A nanobody against a HEAT repeat domain-containing protein from Candidatus Micrarchaeota

The starting design is a nanobody that lays all three CDR loops across a helical face of the target, a HEAT repeat domain-containing protein. All structures and binding outcomes here are computed predictions rather than laboratory measurements.

Target: MSSAIGLKKDKLTAELKDADKRIKLARKGDYIALLKFIDNNSVSPEDKYSSILELLKITNSRQVGFRGLEYLISCINSKYSEEERMDRMRTMLKEIISQQLNSPMVRKAALAELETIG

Starting design: QVQLVESGGSLVQPGGSLRLSCAASGRRLRFFAIGWFRQAPGKEREFVAAILWLSGDTNYADSAKGRFTLSRDNTKNTVYLQMNSLKPDDTAVYYCAANLNLFNIGDPSNYKYWGQGTQVTVSS

The two are predicted to dock like this:
């Protein structure tokens, strides 16, 4: 059990290394870099999701934040059954709302969607 | 639940312009993609253009690039497709569609909500 947990952390860290470099460039408000990252077929959908979620915790760019949030929502909608989607959506939206360093407009959009889905 | 109503389809001459509207009601479209598709007689439905509501990011089919422009009006919950330099090949029923899944936005099978369509005819 403990070795499996350690391996999972190591794998997640390795999977984020290249994506983290690209997300750091997008963090500076480089919207075009985010679009290229989203379109990069060399990065798995899971790695894209994780990297963009981390980006949304720290980016002060409204434009990058809005597009990133659209991407995360789309991932959840494409991957999960209707029954599973709402819980995952609420969890993700609450995580973004709880951040202090990201864009207030992105937090506001996330809160509005959370209120819409109940 | 989302309801979509297209309007603005008309008969126009080649080289003319036309603006289509897609008015949405029901749920807020904050995280939806709104796509325009068209279907000519005897042909399959084909992608024209799509806009992501919140970010405003747009995608155009090659046949539309440079001639068609998407915009949105948040206060009216409406998407517009401005069509310029119209050709006879643009003759089709134009459909507005919406979905929360933004992958493969050019594939009509990924869109959950559809309008009834509006006829555009370009004829000399």
């Amino acid at each position: 059990m403990s070795s499996a947990i350690g391996l999972k952390k190591d794998k997640l860290t390795a999977e984020l290394k290249d994506a983290d470099k690209r997300i750091k460039l997008a963090r500076k408000g480089d919207y075009i870099a985010l679009l290229k990252f989203i379109d990069n077929n060399s990065v798995s959908p899971e790695d894209k999701y994780s990297s963009i979620l981390e980006l949304l915790k720290i980016t002060n760019s409204r434009q990058v934040g809005f597009r990133g949030l659209e991407y995360l929502i789309s991932c959840i909608n494409s991957k999960y059954s209707e029954e599973e989607r709402m819980d995952r959506m609420r969890t993700m939206l609450k995580e973004i709302i709880s951040q202090q360093l990201n864009s207030p407009m992105v937090r506001k959009a996330a809160l509005a969607e959370l209120e819409t889905i109940g | 639940q989302v309801q979509l109503v297209e309007s603005g389809g008309s008969l126009v001459q080649p080289g003319g312009s036309l603006r289509l509207s897609c008015a949405a009601s029901g749920r807020r479209l904050r995280f939806f993609a709104i796509g325009w598709f068209r279907q000519a007689p005897g042909k399959e439905r084909e992608f024209v253009a799509a806009i992501l509501w919140l970010s405003g990011d747009t995608n155009y089919a090659d046949s539309a690039k440079g001639r068609f422009t998407l915009s949105r009006d948040n206060t009216k919950n409406t998407v517009y497709l401005q069509m310029n330099s119209l050709k006879p090949d643009d003759t089709a029923v134009y459909y507005c569609a919406a979905n929360l899944n933004l992958f493969n936005i050019g594939d009509p099978s990924n869109y959950k909500y559809w309008g009834q369509g509006t006829q555009v005819t370009v004829s000399s």

Numbering is sequential along each chain, not by an antibody scheme. In CDR1, R30 forms a salt bridge with target E113, and F31 rests against target L69, E70, I73 and E113. CDR2 gathers around target F66, R67 and E70, with L54 and S55 both hydrogen-bonded to that glutamate. CDR3 covers the stretch around target S74, N77 and S78. This design is the first reference, and each step modifies the reference current at the time.

Step 1. L54→F with D57→E ranks far lower. In the reference, L54 touches target F66 and E70, and D57 pairs with target R67. The variant has no reliable pose, so either the bulkier ring or the longer acid could be responsible.

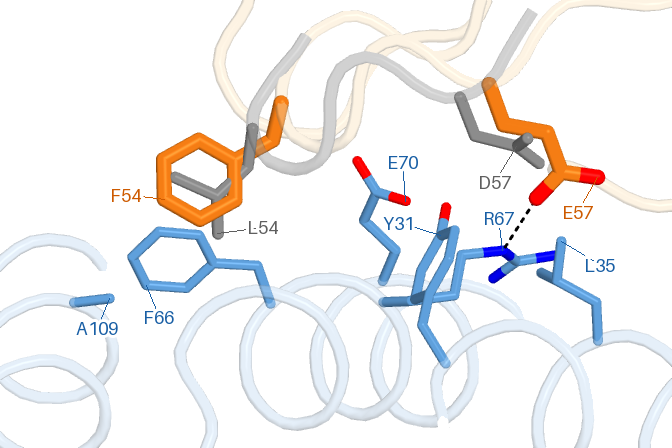
L54→F and D57→E near target F66, R67 and E70, with old side chains gray, new ones orange and target residues blue. Only one of the repeated predictions is pictured each time, with dashes for its possible hydrogen bonds; the description keeps to bonds found in a majority of the models.

Step 2. R30→E, L52→F and K112→R give a large predicted loss, with no dependable placement. Reversing the charge of R30 plausibly turns attraction to target E113 into repulsion. However, L52, which lies against target R67 and E70, also grows. K112 has no lasting contact to lose.

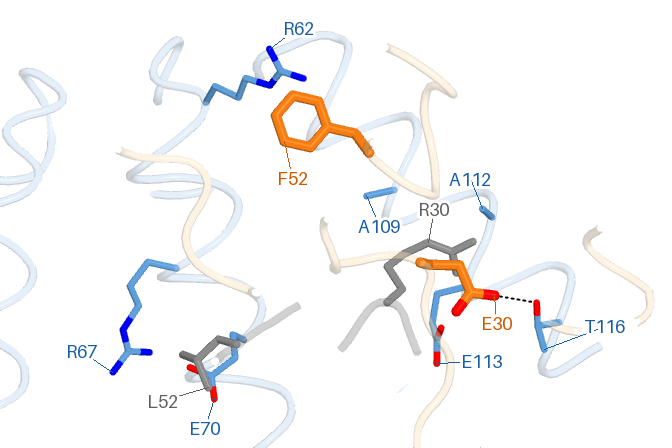
R30→E and L52→F with target R67, E70 and E113.

Step 3. S55→I with F103→N comes out far behind in the prediction, and the pose is uncertain. Isoleucine lacks the hydroxyl that S55 offers target E70, while asparagine gives up the ring that covers target Y71, S74, C75 and S78. Either loss may matter.

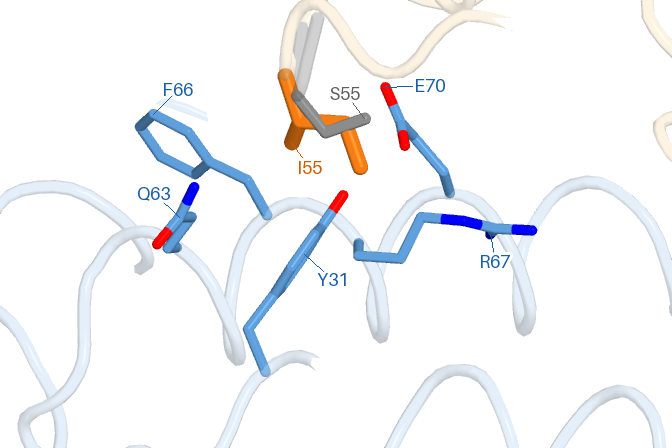
S55→I laid onto the earlier pose, beside target F66, R67 and E70.

Step 4. F31→L with L102→V ranks higher and becomes the reference. V102 retains the contact with target E70 and the backbone hydrogen bond to target S74. L31 makes no steady contact, but neighbouring F32 takes over target I73 and E113, perhaps compensating. Binder D57 trades its salt bridge for a hydrogen bond to target Y31. Neither replacement can be credited alone.

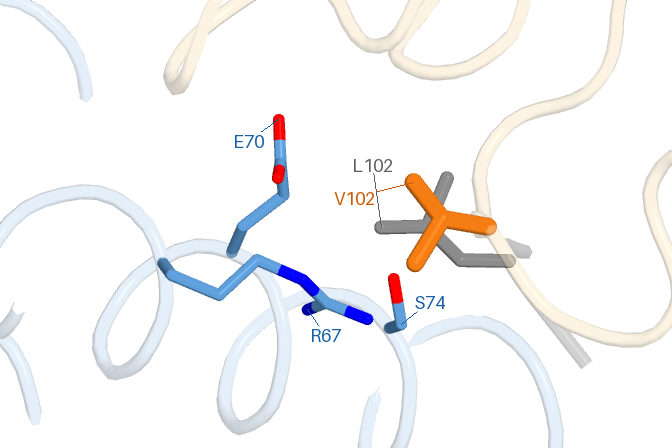
L102→V with target R67, E70 and S74.

Step 5. With F32→Y, L54→I and V102→K, predicted affinity decreases sharply. No clear pose emerges. The replacements add a hydroxyl to the ring on target I73 and E113, move a branch beside target L69, and put a long, charged chain near target E70. Any new attraction to E70 appears insufficient.

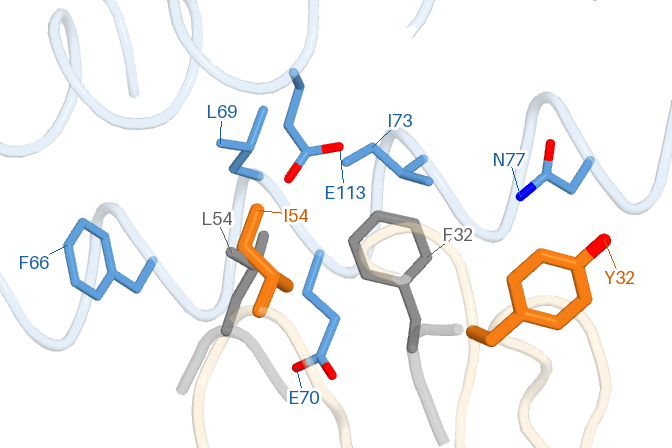
L54→I and F32→Y near target L69, E70, I73 and E113.

Step 6. R27→G, D57→T and L100→F together underperform heavily in silico. In the reference, D57 and L100 hydrogen-bond to target Y31 and N77 respectively, while R27 has no steady partner. Disturbing both ends of the interface may be the cause, but the new contacts cannot be resolved.

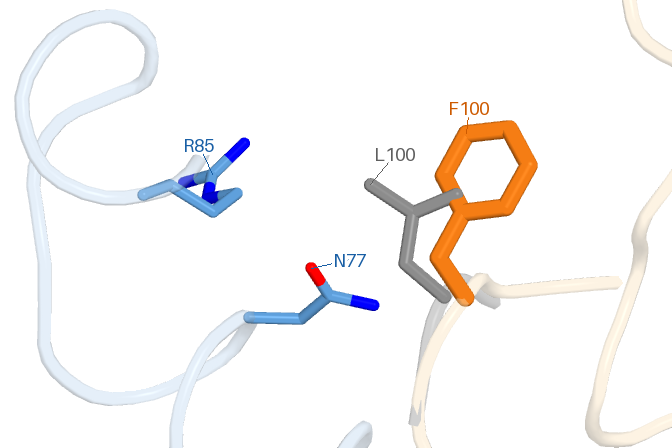
L100→F beside target N77 and R85.

Step 7. L54→W, D57→E and F103→M rank far lower, without a trustworthy pose. Tryptophan may fit poorly where leucine meets target L69 and E70. The acid facing target Y31 also lengthens, and the ring against target Y71 becomes a flexible chain.

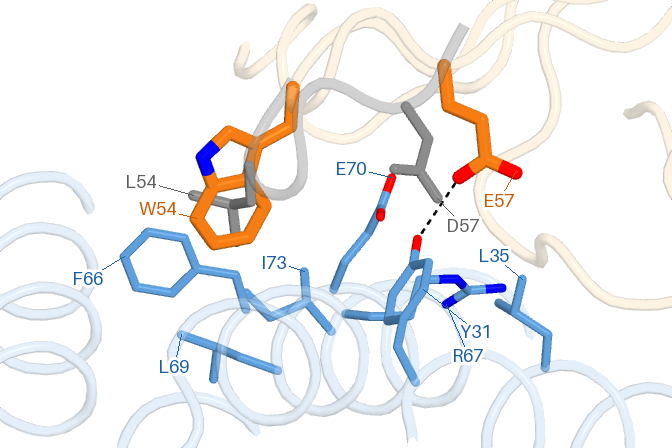
L54→W and D57→E with target Y31, R67, L69 and E70.

Step 8. L54→Y, S55→R and L100→V bring a large predicted loss. Both CDR2 residues that hydrogen-bond to target E70 grow, which could crowd that site, and the side chain on target N77 shortens. The binder's placement is too uncertain to confirm this.

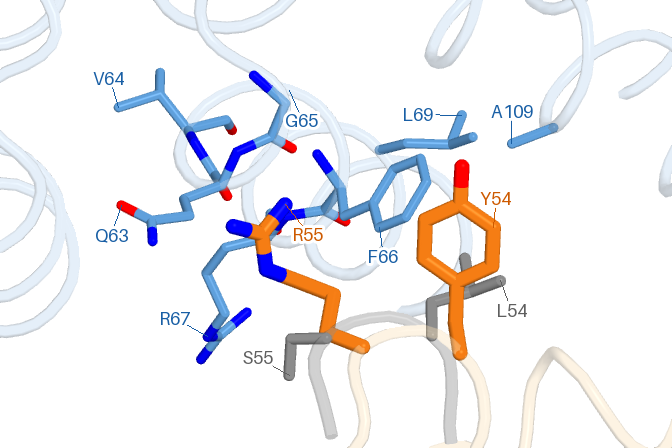
L54→Y and S55→R overlaid on the earlier pose, near target Q63, F66 and R67.

Step 9. R28→H, R30→K and S55→L come out far behind, with no settled pose. R28 only grazes target T116, and lysine preserves the charge facing target E113, though not arginine's reach. Losing the serine hydroxyl at target E70 is a plausible cause, but it is not isolated.

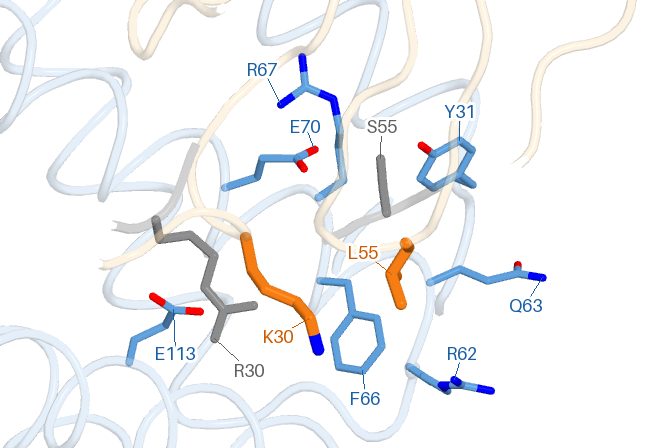
S55→L and R30→K laid onto the earlier pose, with target R67, E70 and E113.

Step 10. For R30→H, N101→Q and F103→W, predicted affinity decreases steeply. Histidine, shorter and mostly neutral, is unlikely to sustain the salt bridge to target E113, and both CDR3 side chains against target S74 get larger. The variant cannot be placed reliably.

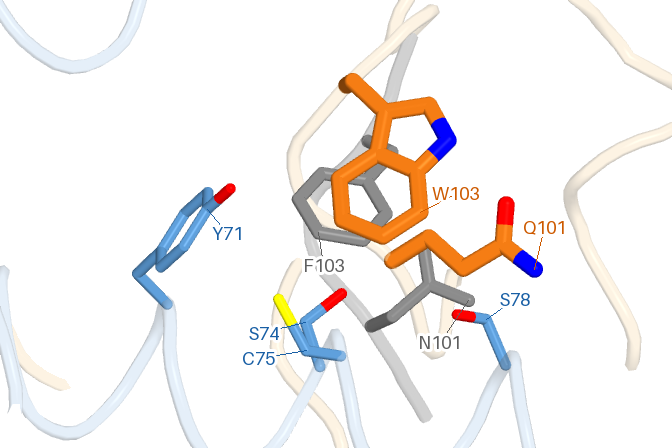
F103→W and N101→Q near target Y71, S74, C75 and S78.

Step 11. L52→P with G106→R ranks lower. Leucine lies against target R67 and E70, whereas proline only brushes E70. Binder position 106 makes no steady contact before or after. The lost packing may explain the decline, though either replacement could alter loop shape.

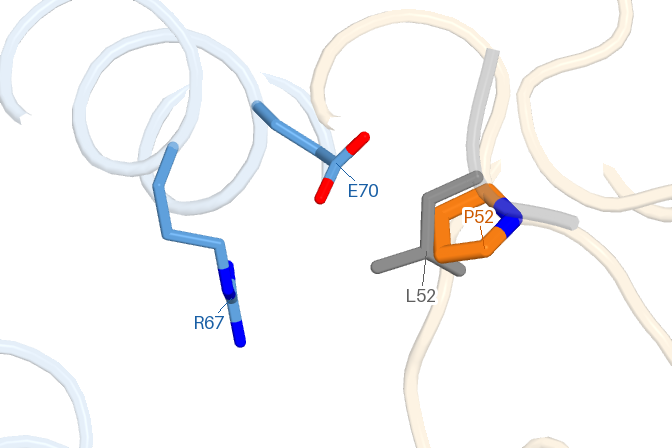
L52→P beside target R67 and E70.

Step 12. L54→F, L100→M and F103→W underperform by a wide margin in silico, leaving the pose unresolved. Bulkier side chains may not suit the surfaces at target L69 and Y71, and the leucine on target N77 changes too.

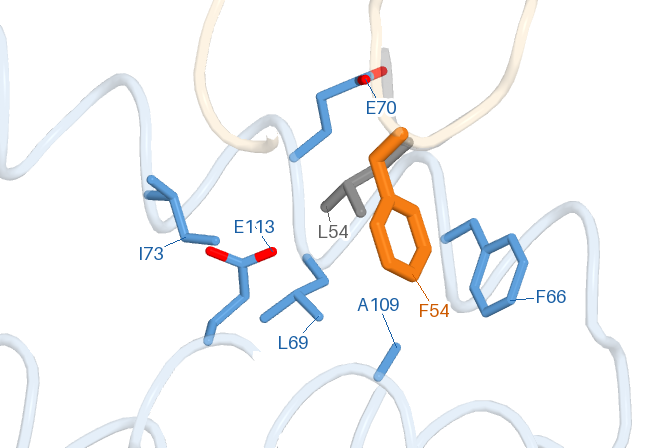
L54→F overlaid on the earlier pose, near target F66, L69 and E70.

Step 13. L31→F, D57→Y and L100→Q yield a predicted gain, and all are carried into the reference. The pose shifts. Restored F31 again covers target L69, E70, I73 and E113 as F32 withdraws. Y57 leans on target R67, a pairing that suits an aromatic ring, in place of the aspartate's contact with target Y31. Q100 makes backbone hydrogen bonds to target S74 and N77, where leucine engaged only N77. Binder R27 and R28 also settle against target T116, so the gain may reflect the whole rearrangement.

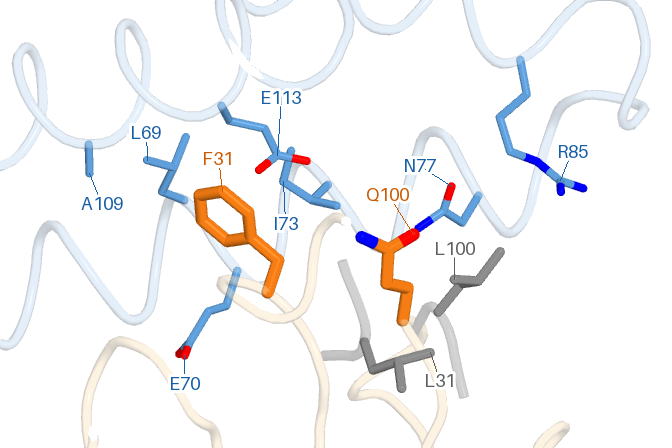
L100→Q and L31→F with target L69, I73, N77 and E113.

Step 14. S55→K, Y57→D and F103→N rank far lower, with no credible pose. The hydroxyl at target E70 disappears, along with the rings against target R67 and Y71. Aspartate at binder position 57 is tolerated in earlier references, which casts more suspicion on the other two replacements.

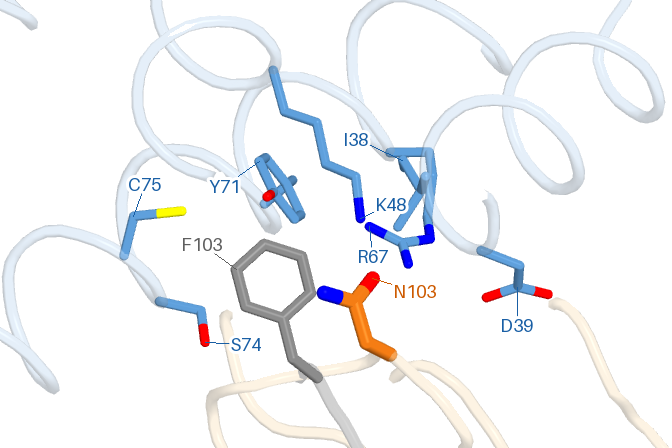
F103→N near target K48, Y71, S74 and C75.

Step 15. R28→T, V102→M and F103→V come out ahead in the prediction, giving a new reference. M102 loses the backbone hydrogen bond to target S74 but stays on E70 and reaches I73, a good nonpolar partner for methionine. V103 sits on target N77 and S78, away from the phenylalanine's patch around Y71, and binder N101 gains a backbone hydrogen bond to N77. T28 gives up the arginine's contacts, including a salt bridge to target E113. A better CDR3 fit may outweigh those losses.

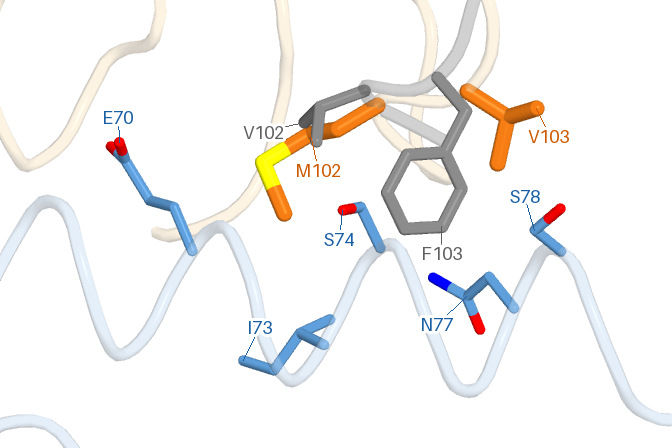
F103→V and V102→M near target E70, I73, N77 and S78, with the old binder laid onto the new pose.

Step 16. R30→T, L54→K and Y57→K produce a large predicted loss. T30 and K54 touch only target F66, so the salt bridge from position 30 to target E113 and a backbone hydrogen bond to target E70 are gone. K57 leaves target L35 and R67, possibly repelled by the arginine. Binder R27 picks up E113, apparently without making up the difference.

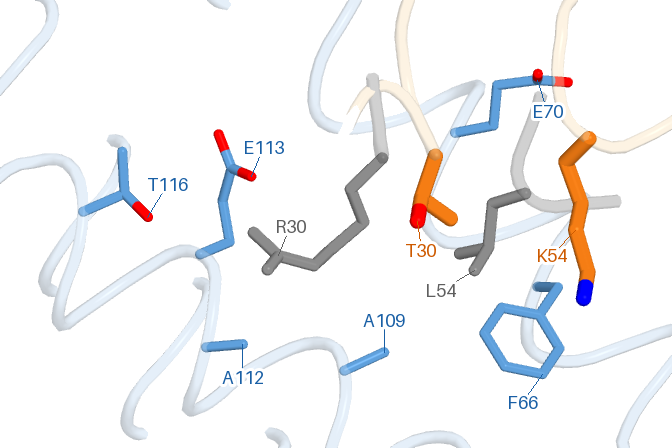
R30→T and L54→K with target F66, E70, A109 and E113.

Step 17. L52→Q with L54→T underperforms in silico. Q52 keeps target E70 but loses R67. T54 keeps target F66 and the backbone bond to E70, but no longer presses against E70 or A109. Although binder R30 gains hydrogen bonds to target A112 and T116, the reduced nonpolar packing seems to cost more.

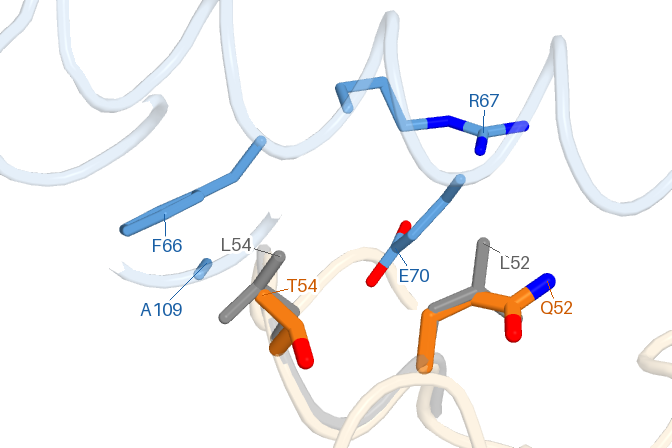
L54→T and L52→Q near target F66, R67, E70 and A109.

Step 18. F31→H, L52→N and Q100→H fall far behind in the prediction, with no well-defined pose. Q100 scarcely meets target N77, so the likelier cause is putting polar side chains where F31 covers target L69 and I73 and L52 covers target R67 and E70.

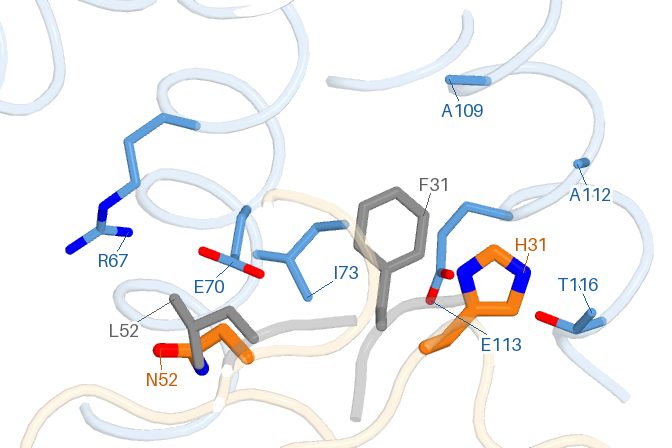
F31→H and L52→N with target R67, E70, I73 and E113.

The best design is the reference from step 15, which ranks far higher than the start. It carries R28→T, D57→Y, L100→Q, L102→M and F103→V.

Final design: QVQLVESGGSLVQPGGSLRLSCAASGRTLRFFAIGWFRQAPGKEREFVAAILWLSGYTNYADSAKGRFTLSRDNTKNTVYLQMNSLKPDDTAVYYCAANQNMVNIGDPSNYKYWGQGTQVTVSS

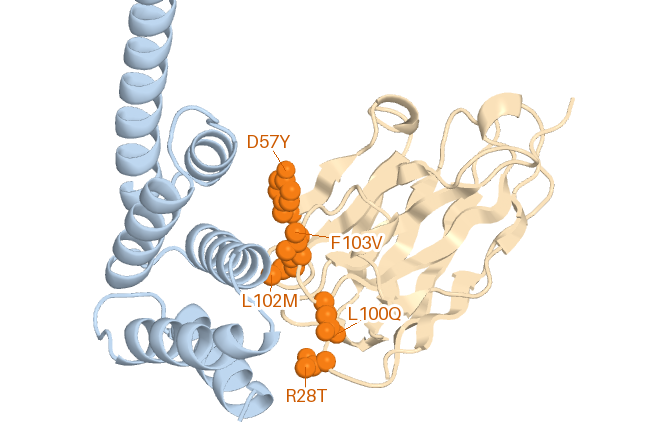
The final complex, with the target pale blue, the binder pale orange and side chains that differ from the start as orange spheres.

The predictions favor a binder that surrounds target E70 with hydrogen bonds and nonpolar packing. Because replacements always come in groups, the preference at any one position is an inference. In CDR2, the favored pattern is leucine at 52 and 54, a small hydroxyl-bearing serine at 55, and tyrosine at 57 against target L35 and R67. In CDR1, it is arginine at 30 for target E113 and a phenylalanine over target I73, supplied by F31 or, in one arrangement, F32. In CDR3, N101 hydrogen-bonds to target N77, while nonpolar M102 and V103 cover target I73 and S78 respectively.

The predictions disfavor combinations that enlarge S55, replace R30 or L52, or exchange L54 for an aromatic, polar or differently branched residue. Variants with lysine at binder position 57 or 102, or with asparagine, methionine or tryptophan at 103, also rank far lower.